# Mutating a minibinder against a DUF3368 protein

The target is the DUF3368 domain-containing protein from Staphylothermus marinus.

Target sequence: MCSGNITILVYGDMLLFETINDLLSKLGFKTQYVISSKEYLVKIIKEDYSEKNTIDYAIILNSESIEEIYSYMEKAGLVITNNCIEDNNIVCIKDNDKTYVASILFSLLGIPIDELMKIVDREHRRIVLKAYTYLMYRVINNEVKRLV

Starting binder: MSPAIRAMMIEQLRKMIEFFKELQAEEGDPDEPEEPPDPDDPEDNPGFYQQLEILQKLLKKLQ

The two are predicted to dock like this:
């Protein structure tokens, strides 16, 4: 199961982007990132060379328009958003807590929950479990397309 | 679902159940009453004991 580098876009939320980068570093991933006006990209490096130029996951919270969500649905494999559309390529969430959202992403990435639990503060452990439970429910019931 | 992905999800669910039990042993029951489930999406905001029930149902579904 070789896969190329994984590209994650965080739209308009620098604090969430920083939280995700910090956790990826603590999990031991090699990353590169690019910051532009409203698009904050982090690439998880699994290979030294990659021709891959696609966005695998886009996180779009508090979008002002549905048209933005549709635009990113065309660019990204999955979109995580609180502006919910019924679609297998949308992960619809209602909680904007940074740890919750990051945990949704890490569940999608297939990170074992015990590895994430080792690096989060003890006060966040319940929200990590809540996020992982929610995503597993959605994936197993075919409400979100399959991970990896 | 491929057998490899299914096996991976089963292992993840077992770890999540183990972690729930560790939380319960370390922290005890929540200090505050559990929030009622969201009537429109109960799995989006489960209570502490409801999380275990969900995990056990999901594991049974995959096995």
């Amino acid at each position: 199961m070789c896969s190329g580098n994984i590209t994650i876009l965080v739209y308009g939320d620098m604090l969430l982007f920083e939280t995700i980068n910090d956790l990826l570093s603590k999990l031991g991933f090699k990353t590169q990132y690019v910051i532009s006006s409203k698009e904050y990209l982090v690439k998880i490096i699994k290979e030294d060379y990659s021709e891959k130029n696609t966005i695998d996951y886009a996180i779009i919270l508090n979008s002002e328009s549905i048209e933005e969500i549709y635009s990113y649905m065309e660019k990204a494999g999955l979109v995580i958003t609180n502006n919910c559309i019924e679609d297998n390529n949308i992960v619809c969430i209602k909680d904007n807590d940074k740890t919750y959202v990051a945990s949704i992403l890490f569940s999608l990435l297939g990170i074992p929950i015990d590895e994430l639990m080792k690096i989060v503060d003890r006060e966040h452990r319940r929200i990590v479990l809540k996020a992982y439970t929610y995503l597993m429910y959605r994936v197993i019931n075919n409400e979100v397309k399959r991970l990896v | 679902m491929s057998p490899a992905i299914r096996a991976m999800m089963i292992e993840q669910l077992r770890k999540m159940i183990e972690f729930f039990k560790e939380l319960q042993a370390e922290e005890g029951d929540p200090d505050e009453p559990e929030e009622p489930p969201d009537p429109d999406d109960p799995e989006d905001n489960p209570g502490f004991y409801q999380q275990l029930e969900i995990l056990q149902k999901l594991l049974k579904k995959l096995q």

Every structure and outcome here is predicted; none has been measured.

## Helix 1 and the loop beyond it

Problem. Does the mutant carrying M16Y in helix 1, with D41Q and P46D in the loop, fit the target better than the starting design?

Solution. No, predicted binding is about unchanged, so the start remains the working design. Binder M16 lies against target I113, L129, Y132, T133 and M136 (throughout, numbers above 63 belong to the target). Tyrosine keeps all but T133, so this largely nonpolar patch seems to tolerate a ring. Q41 stays free and D46 only grazes K130. Q12 loses two hydrogen bonds, perhaps offset by a new E34 salt bridge to R126.

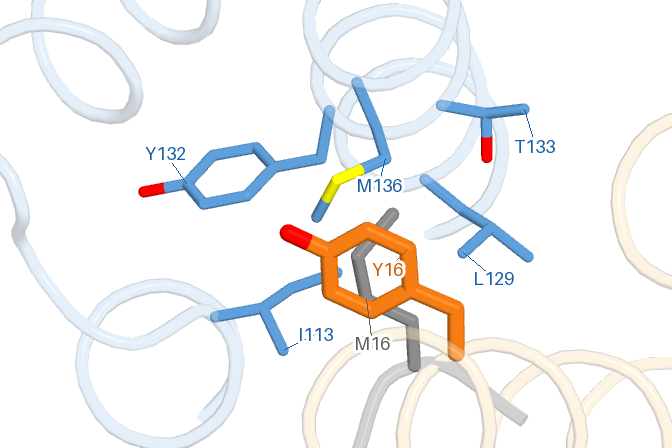
M16Y beside I113, L129, Y132, T133 and M136, with the old side chain gray, the new one orange and target residues blue. Here and below, any dashes link polar atoms that lie close in one sampled model; a bond that most other predictions lack is treated as absent in the text.

Problem. Should F19I and F20N in helix 1, with P30A and D31G in the loop, go forward for affinity maturation?

Solution. Yes; they boost predicted binding, and this mutant becomes the working design. I19 keeps target M117 and trades R125 for I113, a natural partner for an aliphatic side chain. N20 still touches L129, and A30 touches nothing. G31 gains a backbone hydrogen bond to R126, perhaps through glycine's flexibility. Further along, D41 pairs with K94 and P42 meets Y134 and Y137. No single mutation can take the credit.

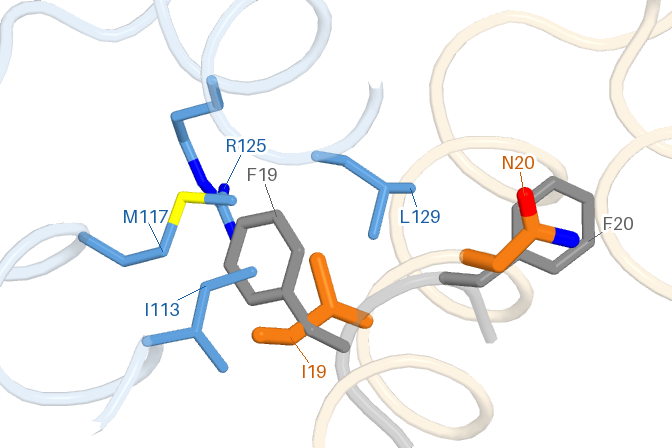
F19I and F20N with target I113, M117, R125 and L129.

Problem. Do Q12M and L13Y in helix 1, with K61N in helix 2, leave affinity intact?

Solution. No, predicted affinity drops sharply, and the mutant is discarded. Q12 hydrogen-bonds to the target backbone at I111 and I113 while touching P112, Y132 and M136. Methionine lacks the amide for those bonds and keeps only M136. Y13 meets M136 as leucine does, but the shorter N61 loses both I140 and a hydrogen bond to N141. Polar anchors weakened on both helices may explain the fall.

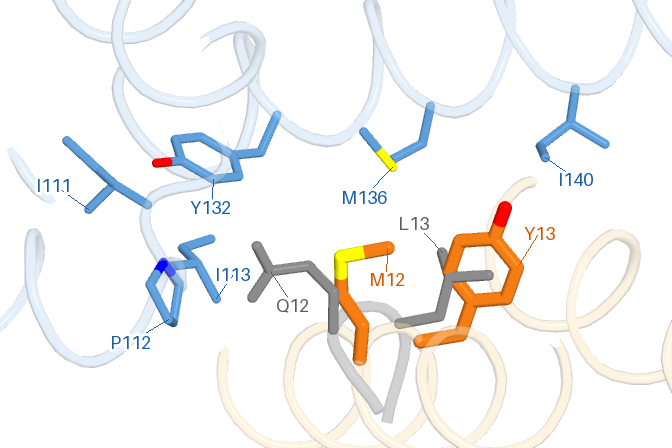
Q12M and L13Y with target I111, P112, I113, Y132, M136 and I140.

Problem. Do K15H, N20H and E26D in helix 1, with P46A in the loop, raise binding?

Solution. They don't; they lower predicted binding, and the working design stands. Histidine, mostly uncharged, gives up the K15 salt bridge to target D114. D26 keeps its charge but seems too short to reach R122 and R125. H20 retains L129, while A46 loses a backbone hydrogen bond to R126. Q12 also loses its hydrogen bonds.

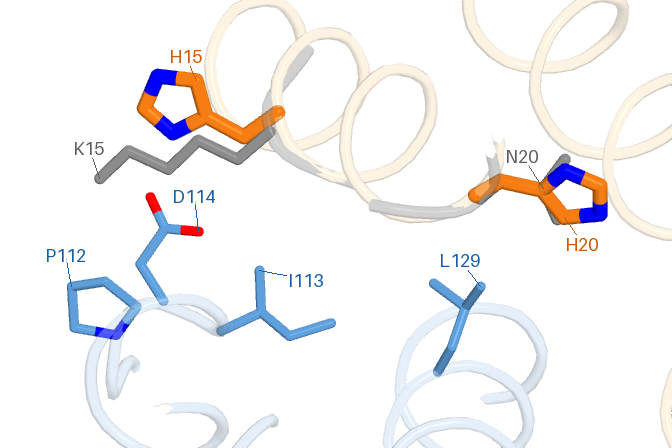
K15H and N20H with target P112, I113, D114 and L129.

Problem. Would you estimate that Q12R, K15L and E26P in helix 1, with P42D in the loop, improve, impair or maintain binding?

Solution. They are predicted to impair it and are dropped. R12 keeps only target M136, so being polar is apparently not enough to replace glutamine. L15 exchanges the D114 salt bridge for contact with I113. P26 forfeits both arginine partners and may strain the helix, while D42 leaves the tyrosine rings that proline rests against.

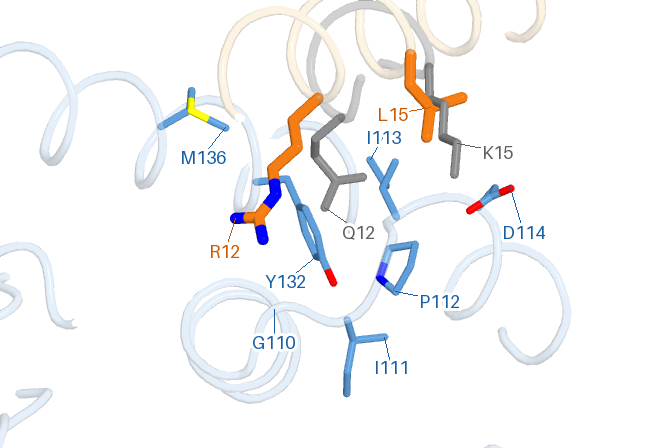
Q12R and K15L near target I111, P112, I113, D114, Y132 and M136.

## Contacts around target R126 and I140

Problem. Does Q12R in helix 1, with F48A, I54R and L62K in helix 2, improve complementarity?

Solution. No, predicted binding worsens greatly, and none is kept. R12 again holds only target M136. A48 lacks the ring that lies against R126, R54 loses a faint contact with T133, and K62 leaves I140. The binder shifts position, plausibly because helix 2 gives up nonpolar contacts just as helix 1 loses its hydrogen bonds at Q12.

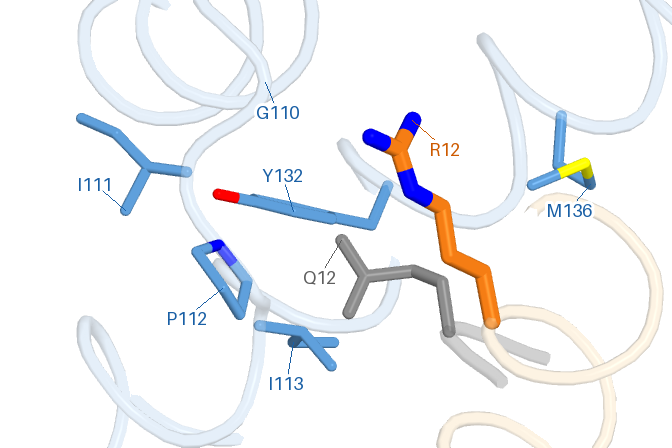
Q12R near target I111, P112, I113, Y132 and M136.

Problem. Should E22R and E27L in helix 1, P46I in the loop and L62K in helix 2 go forward?

Solution. No; they severely undermine predicted binding. E22 and E27 form salt bridges with target R125 and R126. Both disappear, along with the link from E26 to R125, and R22 adds positive charge near an already positive patch. I46 makes no lasting contact here, losing the backbone bond to R126, and K62 again leaves I140. Lost charge pairing is a likely contributor.

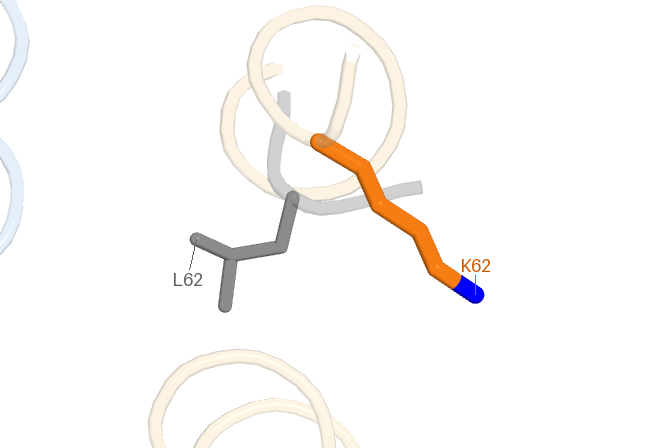
L62K, with the old binder overlaid on the new pose and no target residue near enough to draw.

## The loop and its flanking helices

Problem. Do Q12L and E27D in helix 1, with E43W in the loop, preserve affinity?

Solution. No, predicted affinity drops, so they are set aside. In the working design, E43 fits among target I93, K94, Y100 and Y134, hydrogen-bonding to Y100 and the K94 backbone. The bulky tryptophan lies against T133, Y134 and Y137 instead, without those bonds. L12 keeps only M136. D27 still pairs with R126, which casts more suspicion on the other two mutations.

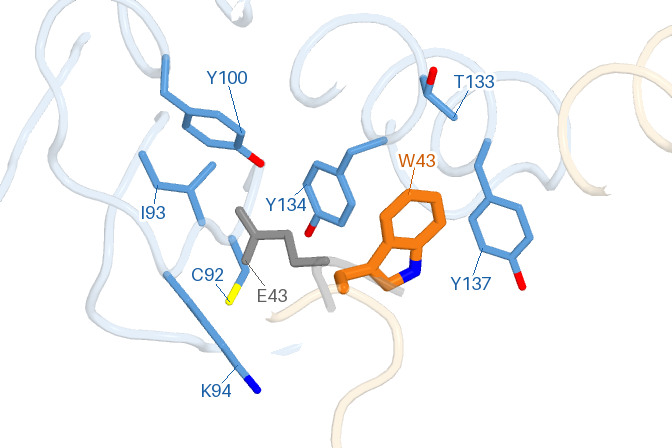
E43W near target I93, K94, Y100, T133, Y134 and Y137.

Problem. Does M9Y in helix 1, with L58R and L62V in helix 2, raise binding?

Solution. It doesn't; predicted binding is about flat, and the working design stays. Y9 keeps target M136 and I140 and swaps V139 for R146. R58 loses M136 and Y137 but still touches I140 and hydrogen-bonds to N141, as a long chain with a polar tip can. V62 loses I140. The binder shifts, and its gains and losses seem to cancel.

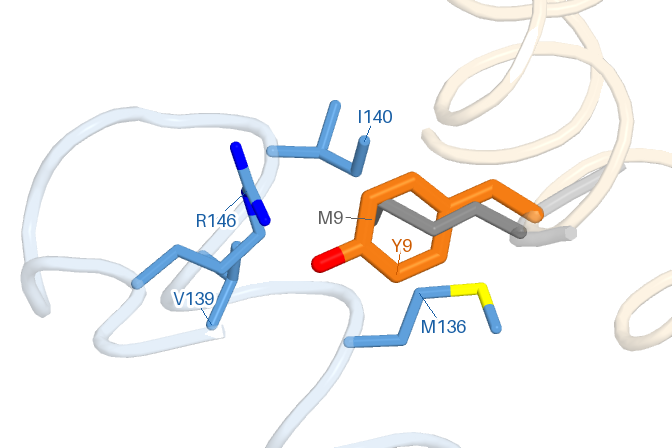
M9Y with target M136, V139, I140 and R146.

Problem. Are N20F and E27N in helix 1, with E43D in the loop, likely to improve, impair or maintain binding?

Solution. The prediction is that they impair it, so none is adopted. F20 touches target L129 just as asparagine does. The neutral N27 loses the R126 salt bridge. D43, one carbon shorter than glutamate, only brushes K94 and Y134, suggesting that this site needs reach as well as charge. Neighbouring P42 also loses both tyrosines.

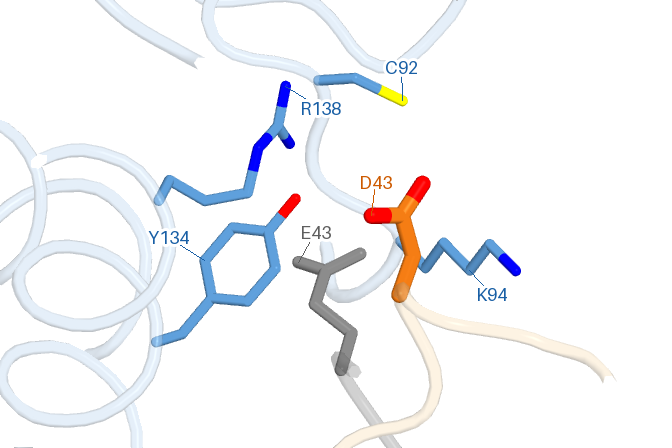
E43D near target C92, K94, Y134 and R138, with the old binder overlaid on the new pose.

Problem. Does E43F in the loop, with F48L, Q51F and K61P in helix 2, give a better fit?

Solution. No, modelled binding is much worse, and the mutant is rejected. F43 abandons the glutamate's hydrogen bonds for target T133 and Y137. L48 moves from R126 to L129 and T133, while F51 loses a hydrogen bond to T133 and spreads onto Y137 and I140. P61, a poor helix former, loses I140 and N141. The binder shifts, and the new nonpolar contacts apparently cannot replace the polar ones.

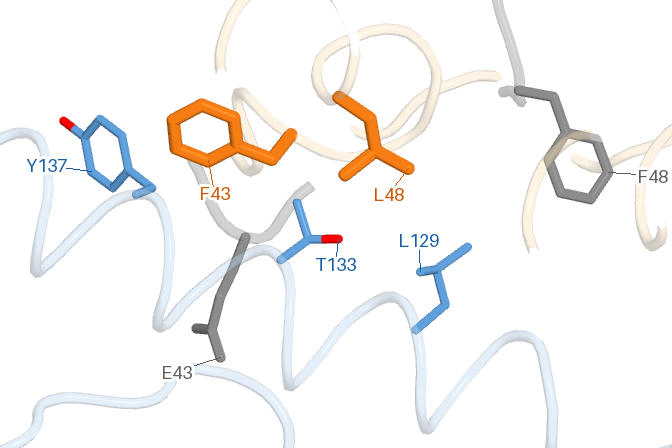
E43F and F48L with target L129, T133 and Y137, the old binder overlaid on the new pose.

Problem. Should I5L in helix 1, P46I in the loop and I54V in helix 2 go forward?

Solution. Yes; they strengthen predicted binding and form the new working design. I46 keeps the backbone hydrogen bond to target R126 and adds packing against R126 and K130, whose long carbon chains can suit a nonpolar neighbour. N45 gains a bond to the K130 backbone, though Q51 loses T133. L5 makes no steady contact and V54 very little, so I46 is the likeliest contributor. It is not tested alone, however, and finds no partner in the earlier mutant containing E27L.

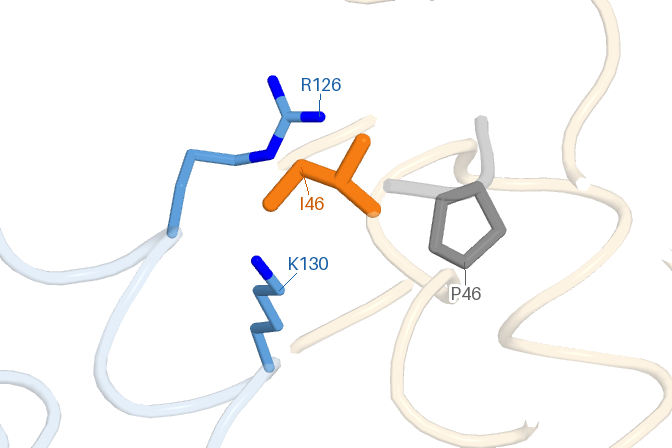
P46I with target R126 and K130.

## Charged and nonpolar faces of the binder

Problem. Do I19F, E26F and E27S in helix 1, with L55F in helix 2, leave affinity intact?

Solution. No, computed affinity falls steeply, and they are discarded. F19 keeps target I113 and M117 and adds D114, while F55 adds L129 to its T133 contact. But F26 and S27 lose the salt bridges to R122, R125 and R126, and G31 loses its bond to R126. Extra aromatic packing seems a poor substitute for these charge pairs.

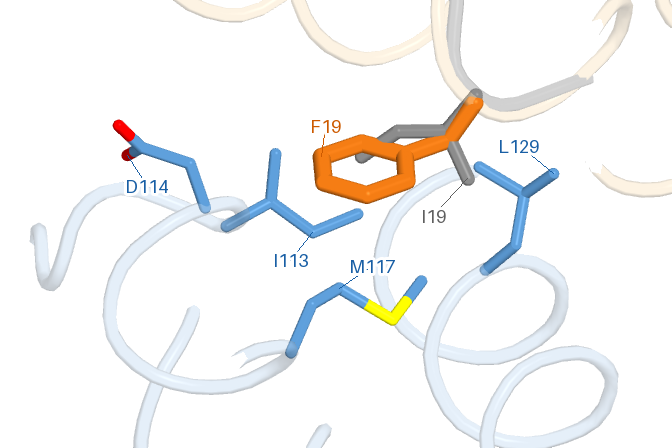
I19F with target I113, D114, M117 and L129.

Problem. Do Q12Y and E27D in helix 1, with E43K in the loop, raise binding?

Solution. They don't; predicted binding is far lower, and the working design stands. Y12 keeps a hydrogen bond to target I113 but loses I111 and P112. This time D27 misses R126, so aspartate looks unreliable here. K43 reverses the charge beside K94 and loses every contact the glutamate makes, possibly through repulsion.

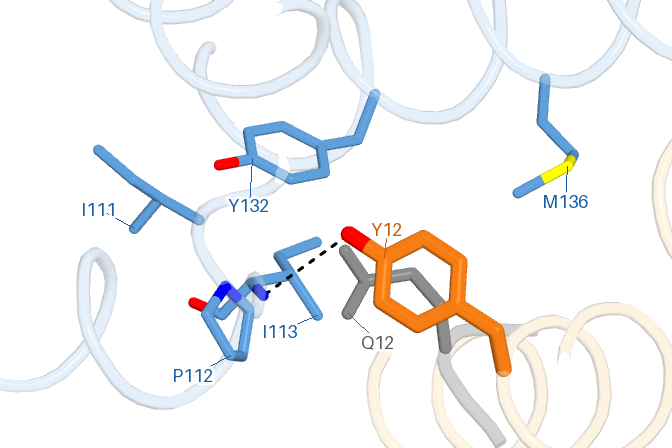
Q12Y with target I111, P112, I113, Y132 and M136.

Problem. Would L55T, K61H and L62V, all in helix 2, improve, impair or maintain binding?

Solution. They are expected to impair it and are not kept. The smaller T55 only skims target T133. H61 and V62 both still touch I140, but histidine loses the hydrogen bond to N141. Threonine and valine also favor helices less than leucine does, which may add to the cost.

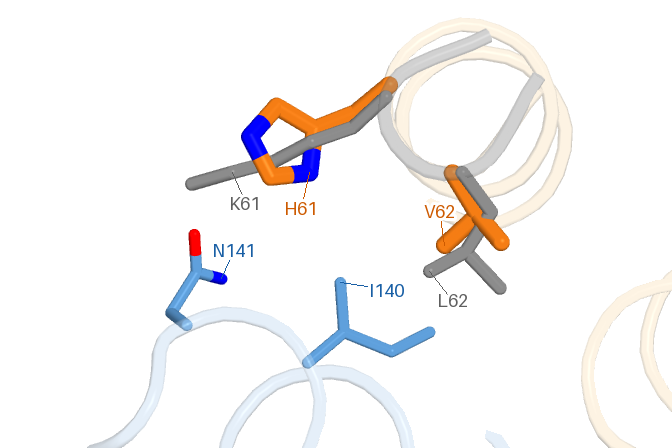
K61H and L62V with target I140 and N141.

Problem. Do L5K in helix 1, D41N in the loop, and F48L and L58F in helix 2 improve complementarity?

Solution. No, predicted binding worsens, so the working design stays. K5 just reaches target L147 and V148. N41 loses the K94 salt bridge, though D44 forms one instead. L48 keeps R126, and F58 keeps M136, Y137 and I140. M9 loses I140, M16 loses M136 and G31 loses R126, but the contacts point to no clear cause.

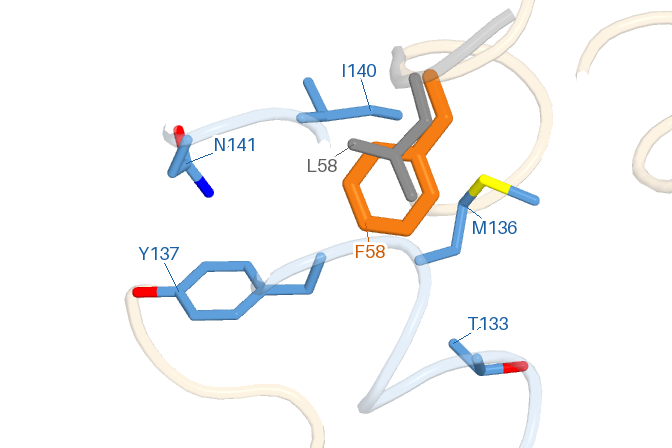
L58F with target T133, M136, Y137, I140 and N141.

Problem. Should L13R, K15G and M16Q, all in helix 1, go forward?

Solution. No; predicted binding is drastically weaker, and the binder cannot be placed with confidence. The new contacts are therefore unknown. The mutations remove L13 from target M136, the K15 salt bridge to D114, and M16 from its broad patch. Polar replacements on this nonpolar face, with a helix-loosening glycine, plausibly disrupt docking.

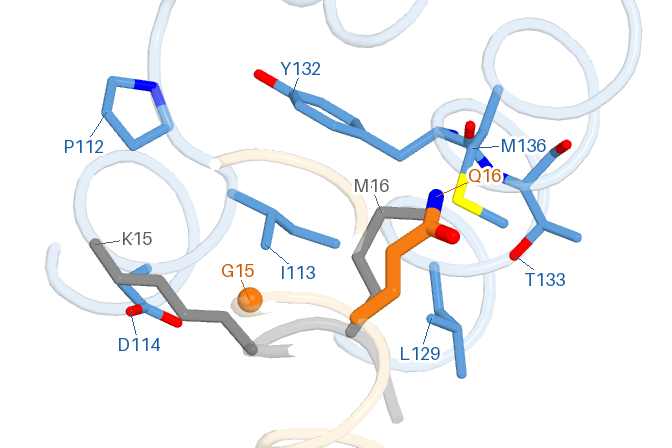
M16Q and K15G near target I113, D114, L129, Y132, T133 and M136.

Problem. Does M9A in helix 1, with G31D and E43T in the loop, preserve affinity?

Solution. No, predicted affinity drops, and the mutant is set aside. Alanine seems too small for the surface M9 covers, losing target V139 and I140 and hardly reaching M136. D31 exchanges a backbone hydrogen bond to R126 for a salt bridge. T43 leaves K94 and Y100, resting on T133, Y134 and Y137 without the glutamate's hydrogen bonds.

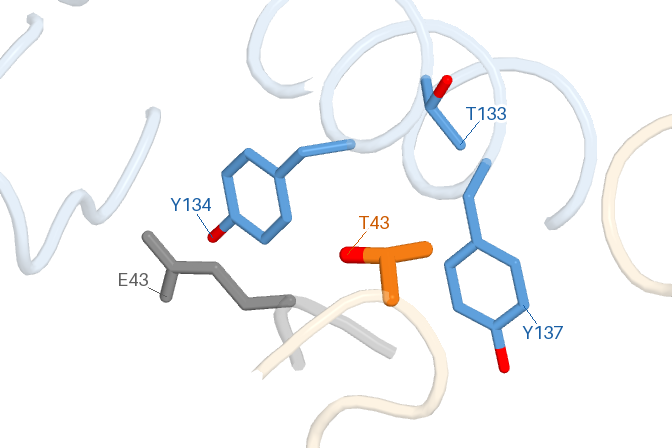
E43T with target T133, Y134 and Y137, the old binder overlaid on the new pose.

Problem. Do M16Y and E27Q in helix 1, with L58V in helix 2, raise binding?

Solution. They don't; they lower predicted binding and are dropped. Y16 again keeps everything except target T133. Q27 still touches R126 but has no charge for a salt bridge, and the shorter V58 loses M136, as does M9. Since M16Y also appears in a mutant of about unchanged predicted binding, the other two mutations are the likelier causes.

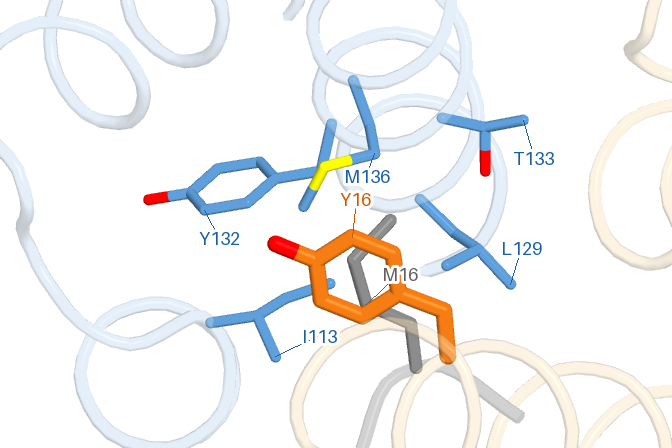
M16Y with target I113, L129, Y132, T133 and M136.

## What this target wants from a binder

The best design carries F19I, F20N, P30A and D31G, followed by I5L, P46I and I54V. It is predicted to bind far better than the start, with a confidently modelled interface.

Final binder: MSPALRAMMIEQLRKMIEINKELQAEEGDAGEPEEPPDPDDPEDNIGFYQQLEVLQKLLKKLQ

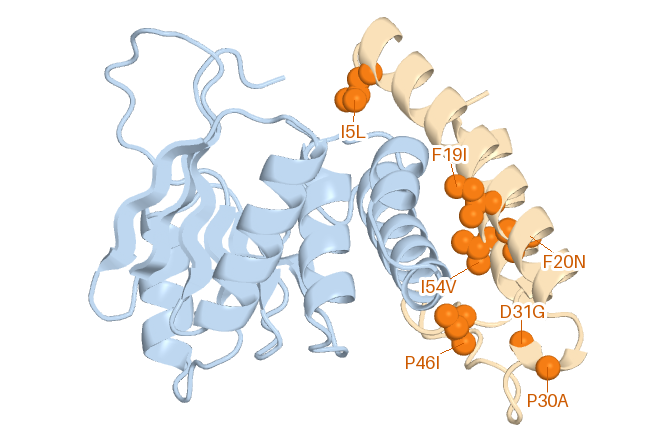
The final complex, with the target pale blue, the binder pale orange and side chains that differ from the start as orange spheres.

Because mutations always come in groups, preferences at single positions are inferences. The predictions favor substantial nonpolar side chains over the target's I113, M117, L129, M136 and I140, supplied by binder M9, L13, M16, I19, L58 and L62. Tyrosine at 9 or 16 and arginine at 58 can be tolerated in some combinations.

Around this core they favor polar residues of the right length: Q12 for the backbone of target I111 and I113, E43 for K94 and Y100, K15 for D114, and K61 for N141. The target's R122, R125 and R126 call for glutamates at binder positions 26 and 27. In the loop, G31 and I46 offer backbone bonds to R126, I46 also covers K130, and P42 rests on Y134 and Y137.

The predictions argue against shortening or neutralizing these glutamates, bringing positive charge to the basic patches, stripping the nonpolar face of helix 1, and trading hydrogen bonds for bulk. Every mutant that replaces Q12, E26, E27 or E43 is predicted to bind less well.